Interviewer: The target is the sporulation transcriptional regulator SpoIIID, from Bacillota.

Target sequence: MKDYIEERALEIAKYIISSKTTVRDAAKIFGVSKSTVHKDVTERLPKINPVVALQVKEIMDKNKAERHIRGGKATKLKYQSMNM

Starting antibody Fv: VH: QVQLVESGGGVVRPGRSLRLSCAASGFTSSLPSMNWVRQAPGKGLEWVAYISSDGSYIYYRDSVKGRFTISRDDSKNTLYLQMNSLRTEDTAVYYCARSLYGGSPGGFHPRYILVWGLGTTVTVSS VL: DIVMTQSPLSLSVTPGEPASISCRSSQSLLHSNGNTYLDWYLQKPGHSPQLLIYLASNRFSGVPDRFSGSGSGTEYTLKISRVEAEDVGVYYCMQSIQTPPTFGQGTKLEIK

Here is the predicted structure of the unmutated complex.
Amino acid sequence: MKDYIEERALEIAKYIISSKTTVRDAAKIFGVSKSTVHKDVTERLPKINPVVALQVKEIMDKNKAERHIRGGKATKLKYQSMNM
Amino acid sequence: QVQLVESGGGVVRPGRSLRLSCAASGFTSSLPSMNWVRQAPGKGLEWVAYISSDGSYIYYRDSVKGRFTISRDDSKNTLYLQMNSLRTEDTAVYYCARSLYGGSPGGFHPRYILVWGLGTTVTVSS
Amino acid sequence: DIVMTQSPLSLSVTPGEPASISCRSSQSLLHSNGNTYLDWYLQKPGHSPQLLIYLASNRFSGVPDRFSGSGSGTEYTLKISRVEAEDVGVYYCMQSIQTPPTFGQGTKLEIK
């Protein structure tokens, strides 16, 4: 017997992995809350499929790191052009 | 990015068979919920078949039940449509399509289509 | 099956002007989970369809903000605030509240 919440967690995970997208975007696409997506992929998914859960975690970690890098780069580029 | 590329279309006489394949790239895990959607020449879109992410739910439009079989091979990230007893009204471009969110409390079924393939043409003529 | 009816079936629009496409369903598309399973697709000439609007009113990634979706129950509207040459093609609504998912007949948009 397949729990629909388990299938939802897997479907969300597959979307995040394939699109390399954020929890916020996945929540919009699936019509659920951001907290639901986060719980599905961080709490439920590791119990269902730990390999897929790790792949999602990598994407989420990269997205977080890229936000910091993009923010820093944008500030640096703006700052450099102003000194011109 | 996810890409879906269909193959196996062609020209056949009524009563013959064809097998369509859809090669999916950009997935690092097994395929999500998948569909076949067709479009007859100069006509609109028509959903044909659905298979859920784990393969446990399969649905067909009534006009193809018993003749068409949707299947998946997750080791190859490939979707198939076996089309038997082809009829002239099956003439169409066939699109492989990813739908999202196949499950709810009432069961598993197709939702909106996120990704469409390029299409492969099937012509059934006598 | 849920019947989806689009109007108009053909629309000719001057560039820069608005366009509006209606879609009516034979049953409510509001699910008990609060989502409305009505989606819009554009098929540009010679191409496969692409998603524009999902869950009645949400623009898909990369879709210009001149596109908007609205409606509830059995009546839905796709609006283009200022039509551009790249918007030509056939627009389809689709319900995905129940199986089989079904499409409207399509609305062909042309530039005059």
């Amino acid at each position: 017997m397949k729990d629909y919440i388990e299938e939802r967690a897997l479907e969300i995970a597959k979307y995040i992995i394939s699109s390399k997208t954020t929890v916020r975007d996945a929540a919009k696409i699936f019509g659920v809350s951001k907290s639901t997506v986060h719980k599905d992929v961080t709490e439920r998914l590791p119990k269902i499929n730990p390999v897929v859960a790790l792949q999602v975690k990598e994407i989420m970690d990269k997205n977080k790191a890229e936000r910091h890098i993009r923010g820093g780069k944008a500030t640096k580029l703006k700052y450099q052009s102003m000194n011109m | 990015q996810v890409q879906l590329v269909e193959s196996g279309g062609g020209v056949v006489r009524p009563g013959r068979s064809l097998r369509l394949s859809c090669a999916a790239s950009g997935f690092t895990s097994s395929l999500p919920s998948m569909n076949w959607v067709r479009q007859a020449p100069g006509k609109g879109l028509e959903w044909v078949a659905y298979i859920s992410s784990d393969g446990s739910y399969i649905y067909y439009r009534d006009s193809v039940k018993g003749r068409f079989t949707i299947s998946r091979d997750d080791s190859k990230n490939t979707l198939y449509l076996q089309m038997n007893s082809l009829r002239t009204e099956d003439t169409a471009v066939y699109y492989c399509a990813r739908s999202l969110y196949g499950g709810s409390p009432g069961g598993f079924h197709p939702r909106y289509i996120l990704v469409w393939g390029l299409g492969t043409t099937v012509t059934v003529s006598s | 099956d849920i019947v989806m009816t689009q109007s108009p079936l053909s629309l000719s629009v001057t560039p820069g002007e608005p366009a509006s496409i209606s879609c009516r369903s034979s049953q409510s598309l509001l699910h008990s989970n609060g989502n409305t399973y009505l989606d819009w697709y554009l098929q540009k000439p010679g191409h496969s369809p692409q998603l524009l609007i999902y869950l009645a009113s949400n623009r898909f990634s990369g879709v210009p903000d001149r596109f908007s979706g609205s409606g509830s129950g059995t009546e839905y509207t796709l609006k283009i605030s200022r039509v551009e040459a790249e918007d030509v093609g056939v627009y389809y609504c689709m319900q995905s509240i129940q199986t089989p998912p079904t499409f409207g007949q399509g609305t062909k948009l042309e530039i005059k």

All structures and binding effects discussed here are computed, not measured.

With each chain numbered sequentially, what comes of changing heavy-chain leucine 31 to glutamine and light-chain leucine 55 to aspartate?

Designer: Predicted affinity decreases. Heavy-chain Leu31 hydrogen-bonds through its backbone to target Lys14, while light-chain Leu55 grazes target Lys28, Ile29 and Gly31. The variant cannot be placed reliably, and neither change can be singled out. The starting design remains our template.

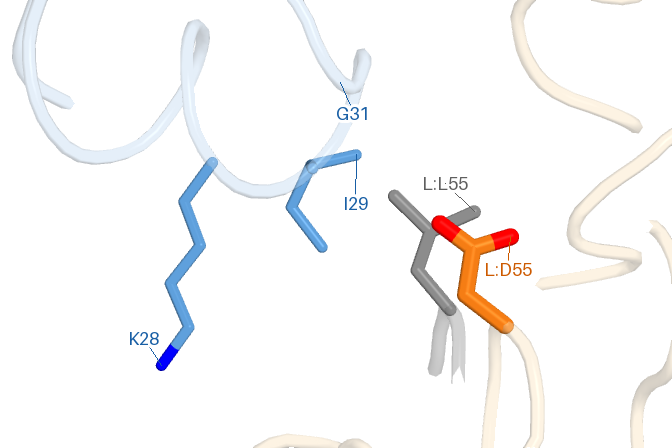
Light-chain leucine 55 to aspartate, with the old side chain gray, the new one orange, and target Lys28, Ile29 and Gly31 blue. Only one of the repeated predictions is pictured each time, with dashes for its possible hydrogen bonds; the text follows the consensus of the predictions, so the two can differ.

Interviewer: What about heavy-chain leucine 100 to lysine with phenylalanine 108 to serine?

Designer: The pair is computed to be unfavorable. Leu100 rests against target Ile29 and Phe30, and Phe108 against target Tyr4 and Glu7. Polar replacements plausibly sacrifice hydrophobic packing, though the new arrangement is uncertain.

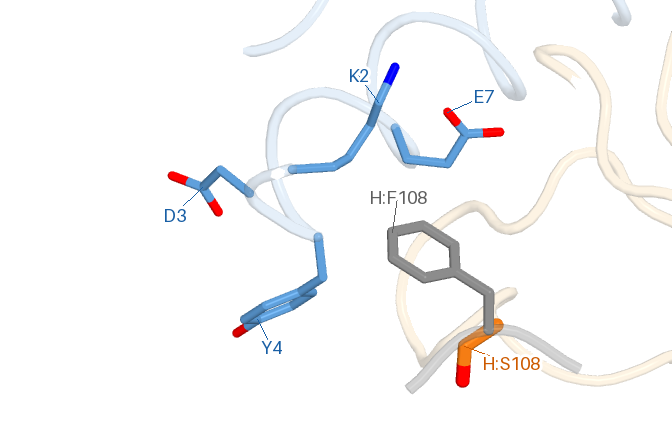
Heavy-chain phenylalanine 108 to serine, overlaid on the template's pose near target Tyr4 and Glu7.

Interviewer: And heavy-chain glycine 102 to glutamate with proline 105 to serine?

Designer: That is a poorer predicted binder. Gly102 has no persistent target contact, while Pro105 lies against target Tyr4. Replacing glycine and proline could reshape the CDR-H3 loop, but there is no dependable structure to confirm it.

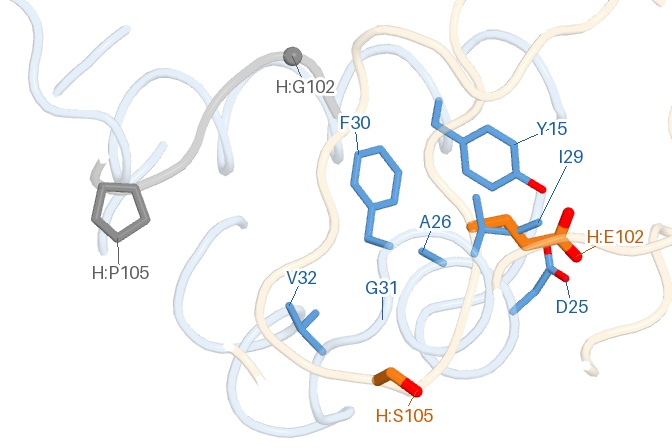
Heavy-chain glycine 102 to glutamate and proline 105 to serine, overlaid on the template's pose, with target Tyr15, Ile29 and Phe30.

Interviewer: How does light-chain leucine 55 to isoleucine fare?

Designer: It is inferior by the score. The leucine only brushes target Lys28, Ile29 and Gly31, and the isoleucine's placement is unclear, so the contacts do not explain this.

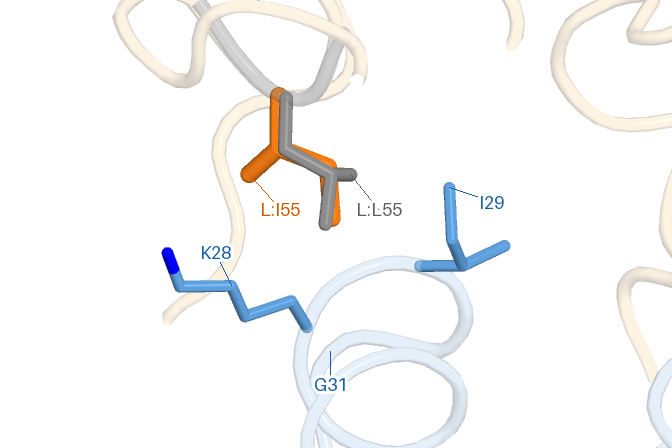
Light-chain leucine 55 to isoleucine, overlaid on the template's pose beside target Lys28, Ile29 and Gly31.

Interviewer: What about heavy-chain tyrosine 101 to glycine?

Designer: Predicted affinity increases, and this variant becomes the template. The tyrosine leans on target Arg8, whereas glycine just skims target Glu11 and Phe30. Heavy-chain Phe108 now meets Arg8, and heavy-chain Tyr57 contacts target Glu7 and hydrogen-bonds to the backbone of target Lys2. Heavy-chain Val2 and Arg98 lose their packing with target Ser18 and Tyr15, respectively. Removing the bulky ring may let neighboring residues settle against the helix.

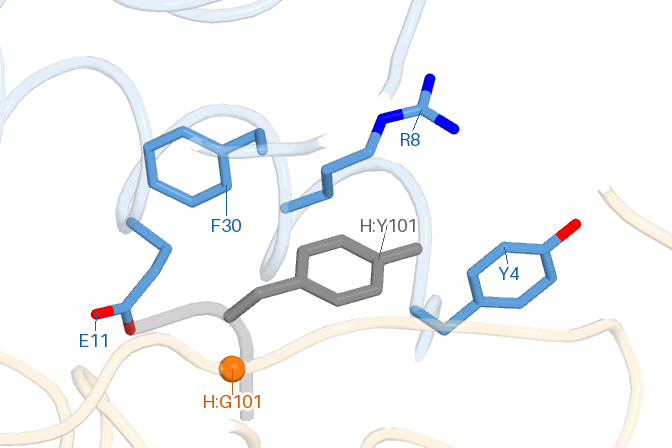
Heavy-chain tyrosine 101 to glycine, with target Tyr4, Arg8, Glu11 and Phe30.

Interviewer: And light-chain asparagine 35 to histidine?

Designer: The change is computed to be unfavorable. Both side chains touch target Gly31 and hydrogen-bond to its backbone, so the contacts leave the difference unexplained.

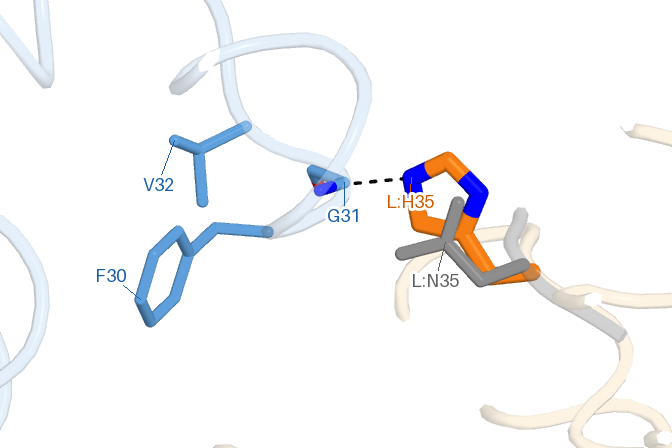
Light-chain asparagine 35 to histidine, with target Phe30, Gly31 and Val32.

Interviewer: What does heavy-chain leucine 31 to isoleucine do?

Designer: Predicted affinity is about the same, and the template keeps leucine. The hydrogen bond to target Lys14 survives, probably because it uses the binder's backbone.

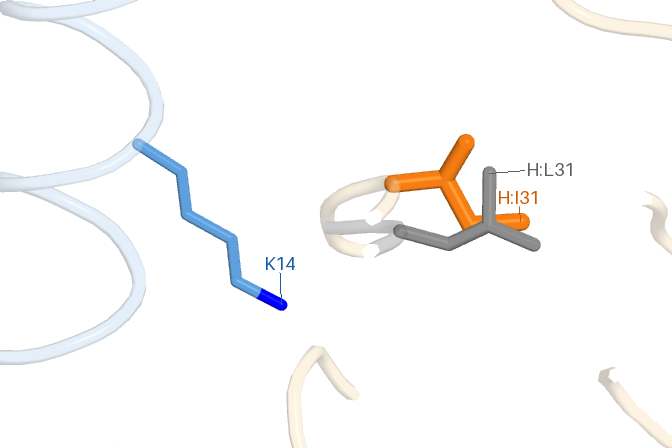
Heavy-chain leucine 31 to isoleucine, with target Lys14.

Interviewer: How about heavy-chain arginine 98 to proline?

Designer: This gives a poorer predicted binder. Arginine hydrogen-bonds to target Ser18, while proline finds no lasting partner. The antibody shifts, gaining contacts with target Tyr79 and Ile17, but heavy-chain Phe27, Pro32 and Leu114 leave target Ser18, Lys14 and Tyr15, respectively. Proline cannot donate a hydrogen bond and may also distort the base of CDR-H3.

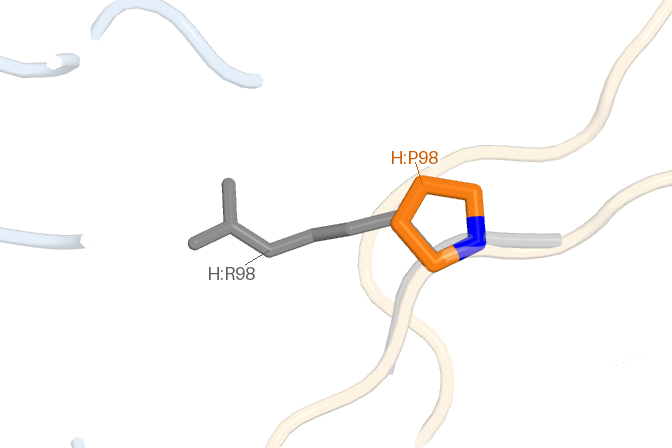
Heavy-chain arginine 98 to proline, with the template overlaid on the new pose.

Interviewer: And light-chain tyrosine 54 to valine?

Designer: Predicted affinity decreases. This framework tyrosine spans target Lys28 and Ile29, but valine reaches only Ile29. Light-chain Asn58 picks up Lys28, while heavy-chain Leu100 loses Ile29. The larger ring seems to cover this patch more fully.

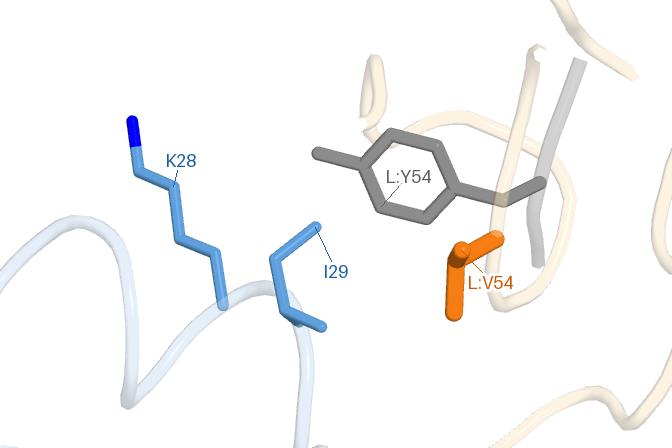
Light-chain tyrosine 54 to valine, with target Lys28 and Ile29.

Interviewer: What happens with heavy-chain serine 52 to tyrosine?

Designer: It is far inferior by the score. This CDR-H2 serine sits against target Glu7, where an aromatic ring may not fit. That is an inference, since the variant has no trustworthy binding geometry.

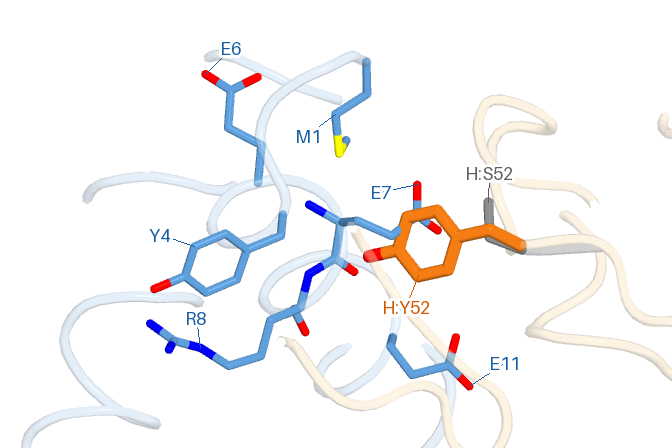
Heavy-chain serine 52 to tyrosine, overlaid on the template's pose near target Glu7, Arg8 and Glu11.

Interviewer: And light-chain asparagine 58 to valine?

Designer: That is computed to be roughly neutral, so asparagine stays. Its faint contact with target Lys28 disappears, light-chain Asn35 lets go of target Gly31, and heavy-chain Phe27 leaves target Ser18. New CDR-H2 contacts with target Glu7 and Tyr4 may compensate.

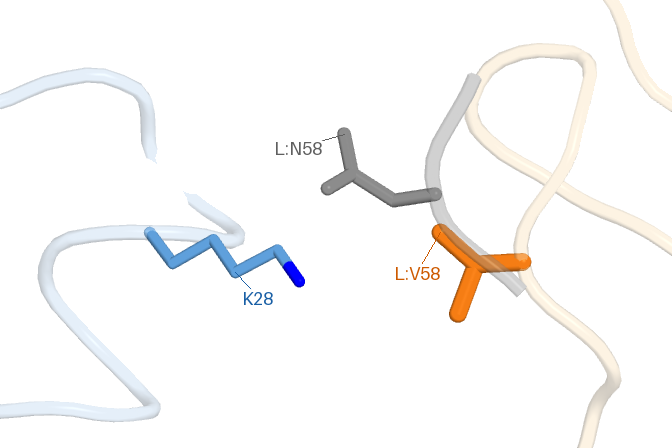
Light-chain asparagine 58 to valine, with target Lys28.

Interviewer: What about heavy-chain proline 32 to glycine with glycine 101 to leucine?

Designer: Predicted affinity decreases sharply. Pro32 presses against target Lys14, and Gly101 lies just within reach of target Glu11 and Phe30. The variant's placement is unreliable. A looser CDR-H1, renewed bulk at position 101, or both could be responsible.

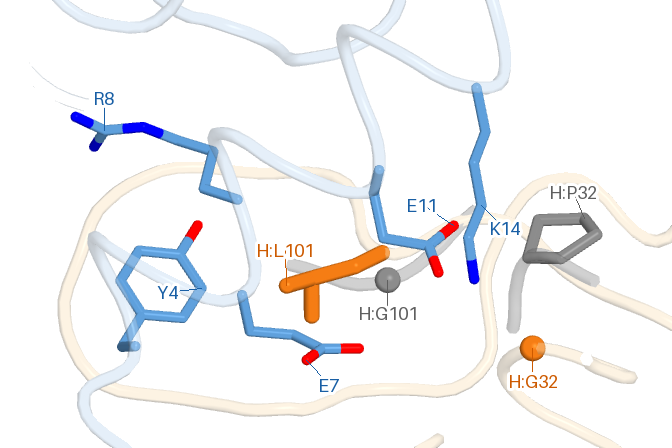
Heavy-chain proline 32 to glycine and glycine 101 to leucine, with target Arg8, Glu11 and Lys14.

Interviewer: How does light-chain asparagine 35 to glutamine fare?

Designer: It makes a poorer predicted binder. Like histidine, glutamine retains the contact and hydrogen bond with target Gly31. Both are larger than asparagine, suggesting a size preference that the contacts alone do not reveal.

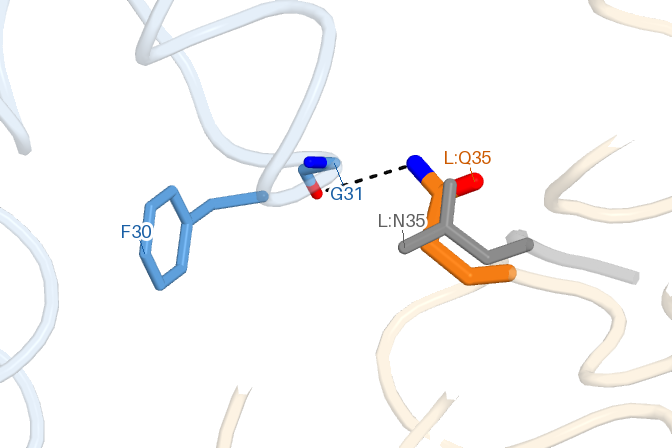
Light-chain asparagine 35 to glutamine, with target Phe30 and Gly31.

Interviewer: And heavy-chain serine 104 to threonine?

Designer: The two are about level by the score, and the template keeps serine. Either residue only grazes target Tyr4. Heavy-chain Ser52 gains a hydrogen bond to target Glu7, without evident benefit.

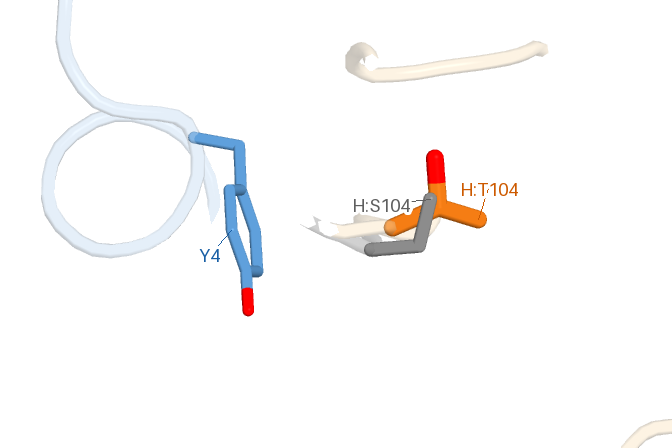
Heavy-chain serine 104 to threonine near target Tyr4, with the template overlaid on the new pose.

Interviewer: What about heavy-chain serine 53 to leucine with tyrosine 112 to arginine?

Designer: Together they are computed to be strongly unfavorable. Ser53 hydrogen-bonds to target Glu11, bonds through its backbone to target Glu7, and touches target Lys14. Tyr112 lies against target Ile29 and hydrogen-bonds to its backbone. Leucine lacks serine's hydroxyl and may crowd that polar site, but the new structure is uncertain and neither change is isolated.

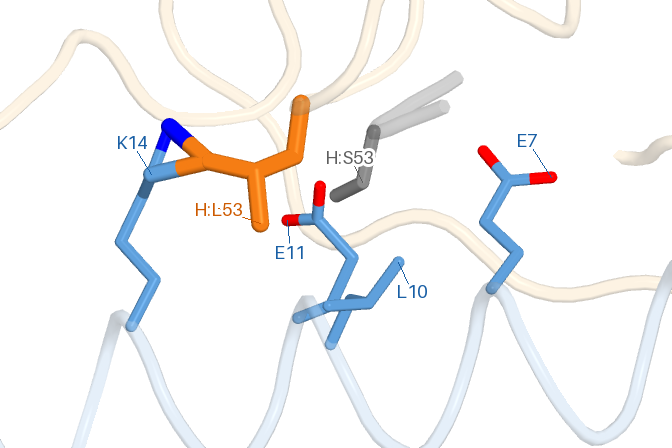
Heavy-chain serine 53 to leucine, with target Glu7, Leu10, Glu11 and Lys14.

Interviewer: And heavy-chain aspartate 54 to serine?

Designer: Predicted affinity increases greatly, making this the template. Aspartate puts a negative charge beside target Glu7. Serine keeps the backbone hydrogen bond to that glutamate and adds one from its hydroxyl, and heavy-chain Ser52 bonds to it too. Trading repulsion for hydrogen bonding probably explains the gain.

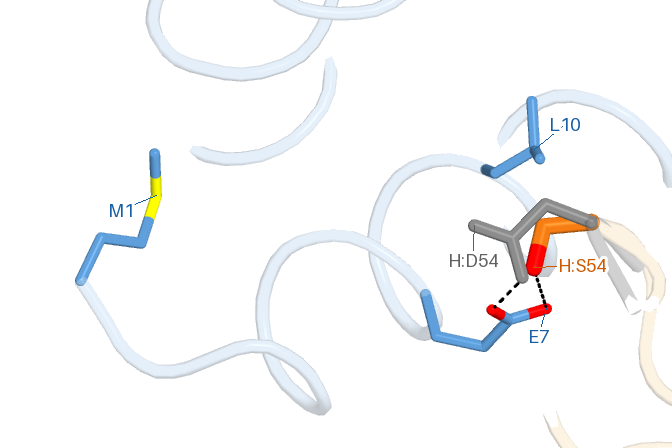
Heavy-chain aspartate 54 to serine, with target Met1, Glu7 and Leu10.

Interviewer: What comes of heavy-chain serine 30 to glycine with tyrosine 112 to glutamate?

Designer: The variant is superior by the score, and both changes enter the template. Position 30 gives up its hydrogen bond to target Lys14, and position 112 its bond and packing with target Ile29, leaving only glancing contacts. Meanwhile, heavy-chain Leu100 reaches target Tyr15, heavy-chain Leu114 meets Ile29, and the backbone of heavy-chain Gly101 bonds to target Glu11. These gains may outweigh the losses, though neither change can be credited alone.

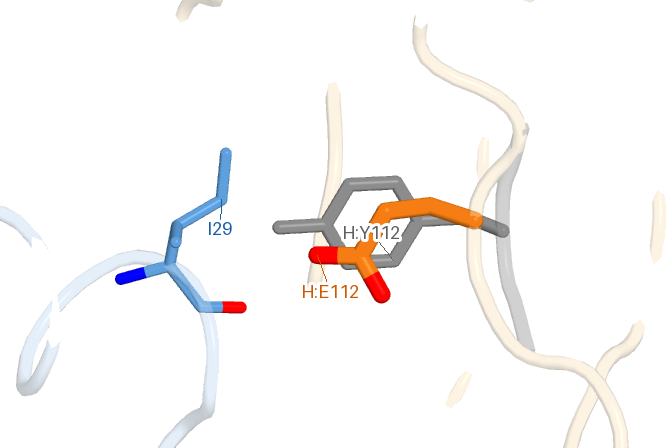
Heavy-chain tyrosine 112 to glutamate, with target Ile29.

Interviewer: Which design is best overall?

Designer: This template, a far better predicted binder than the start. It carries heavy-chain serine 30 to glycine, aspartate 54 to serine, tyrosine 101 to glycine and tyrosine 112 to glutamate, and its interface is modelled with confidence.

Final sequence: VH: QVQLVESGGGVVRPGRSLRLSCAASGFTSGLPSMNWVRQAPGKGLEWVAYISSSGSYIYYRDSVKGRFTISRDDSKNTLYLQMNSLRTEDTAVYYCARSLGGGSPGGFHPREILVWGLGTTVTVSS VL: DIVMTQSPLSLSVTPGEPASISCRSSQSLLHSNGNTYLDWYLQKPGHSPQLLIYLASNRFSGVPDRFSGSGSGTEYTLKISRVEAEDVGVYYCMQSIQTPPTFGQGTKLEIK

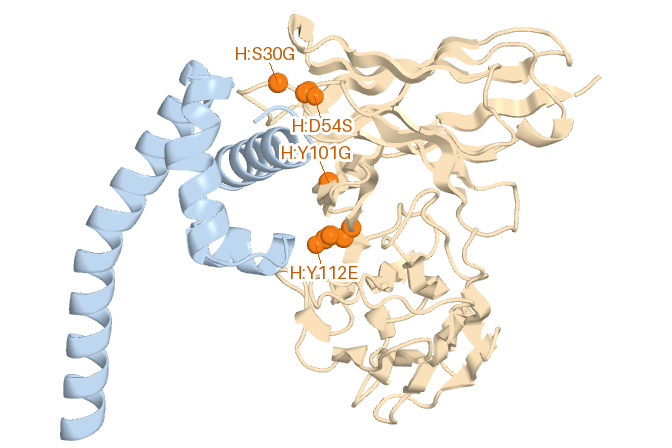
The final complex, with the target pale blue, the binder pale orange, and side chains that differ from the start as orange spheres.

Interviewer: What does this target want from a binder?

Designer: Along the helix bearing target Glu7, Glu11 and Lys14, the predictions favor small hydrogen-bonding side chains: serines at heavy-chain 33, 52, 53 and 54, alongside heavy-chain Pro32 and Gly101.

On either side, they favor hydrophobic packing. Heavy-chain Pro105 and Phe108 cover target Tyr4, while heavy-chain Leu100 and Leu114 and light-chain Tyr54 and Phe60 gather around target Ile29, with the leucines also reaching target Tyr15. The light chain does best keeping Asn35 against target Gly31 and Leu55 nearby.

The predictions disfavor negative charge at heavy-chain 54, tyrosine at heavy-chain 52 or 101, proline at heavy-chain 98, and trimming light-chain Tyr54 to valine. Polar replacements for heavy-chain Leu100 and Phe108, or bulk at heavy-chain 53, also look risky, though that evidence comes only from paired changes.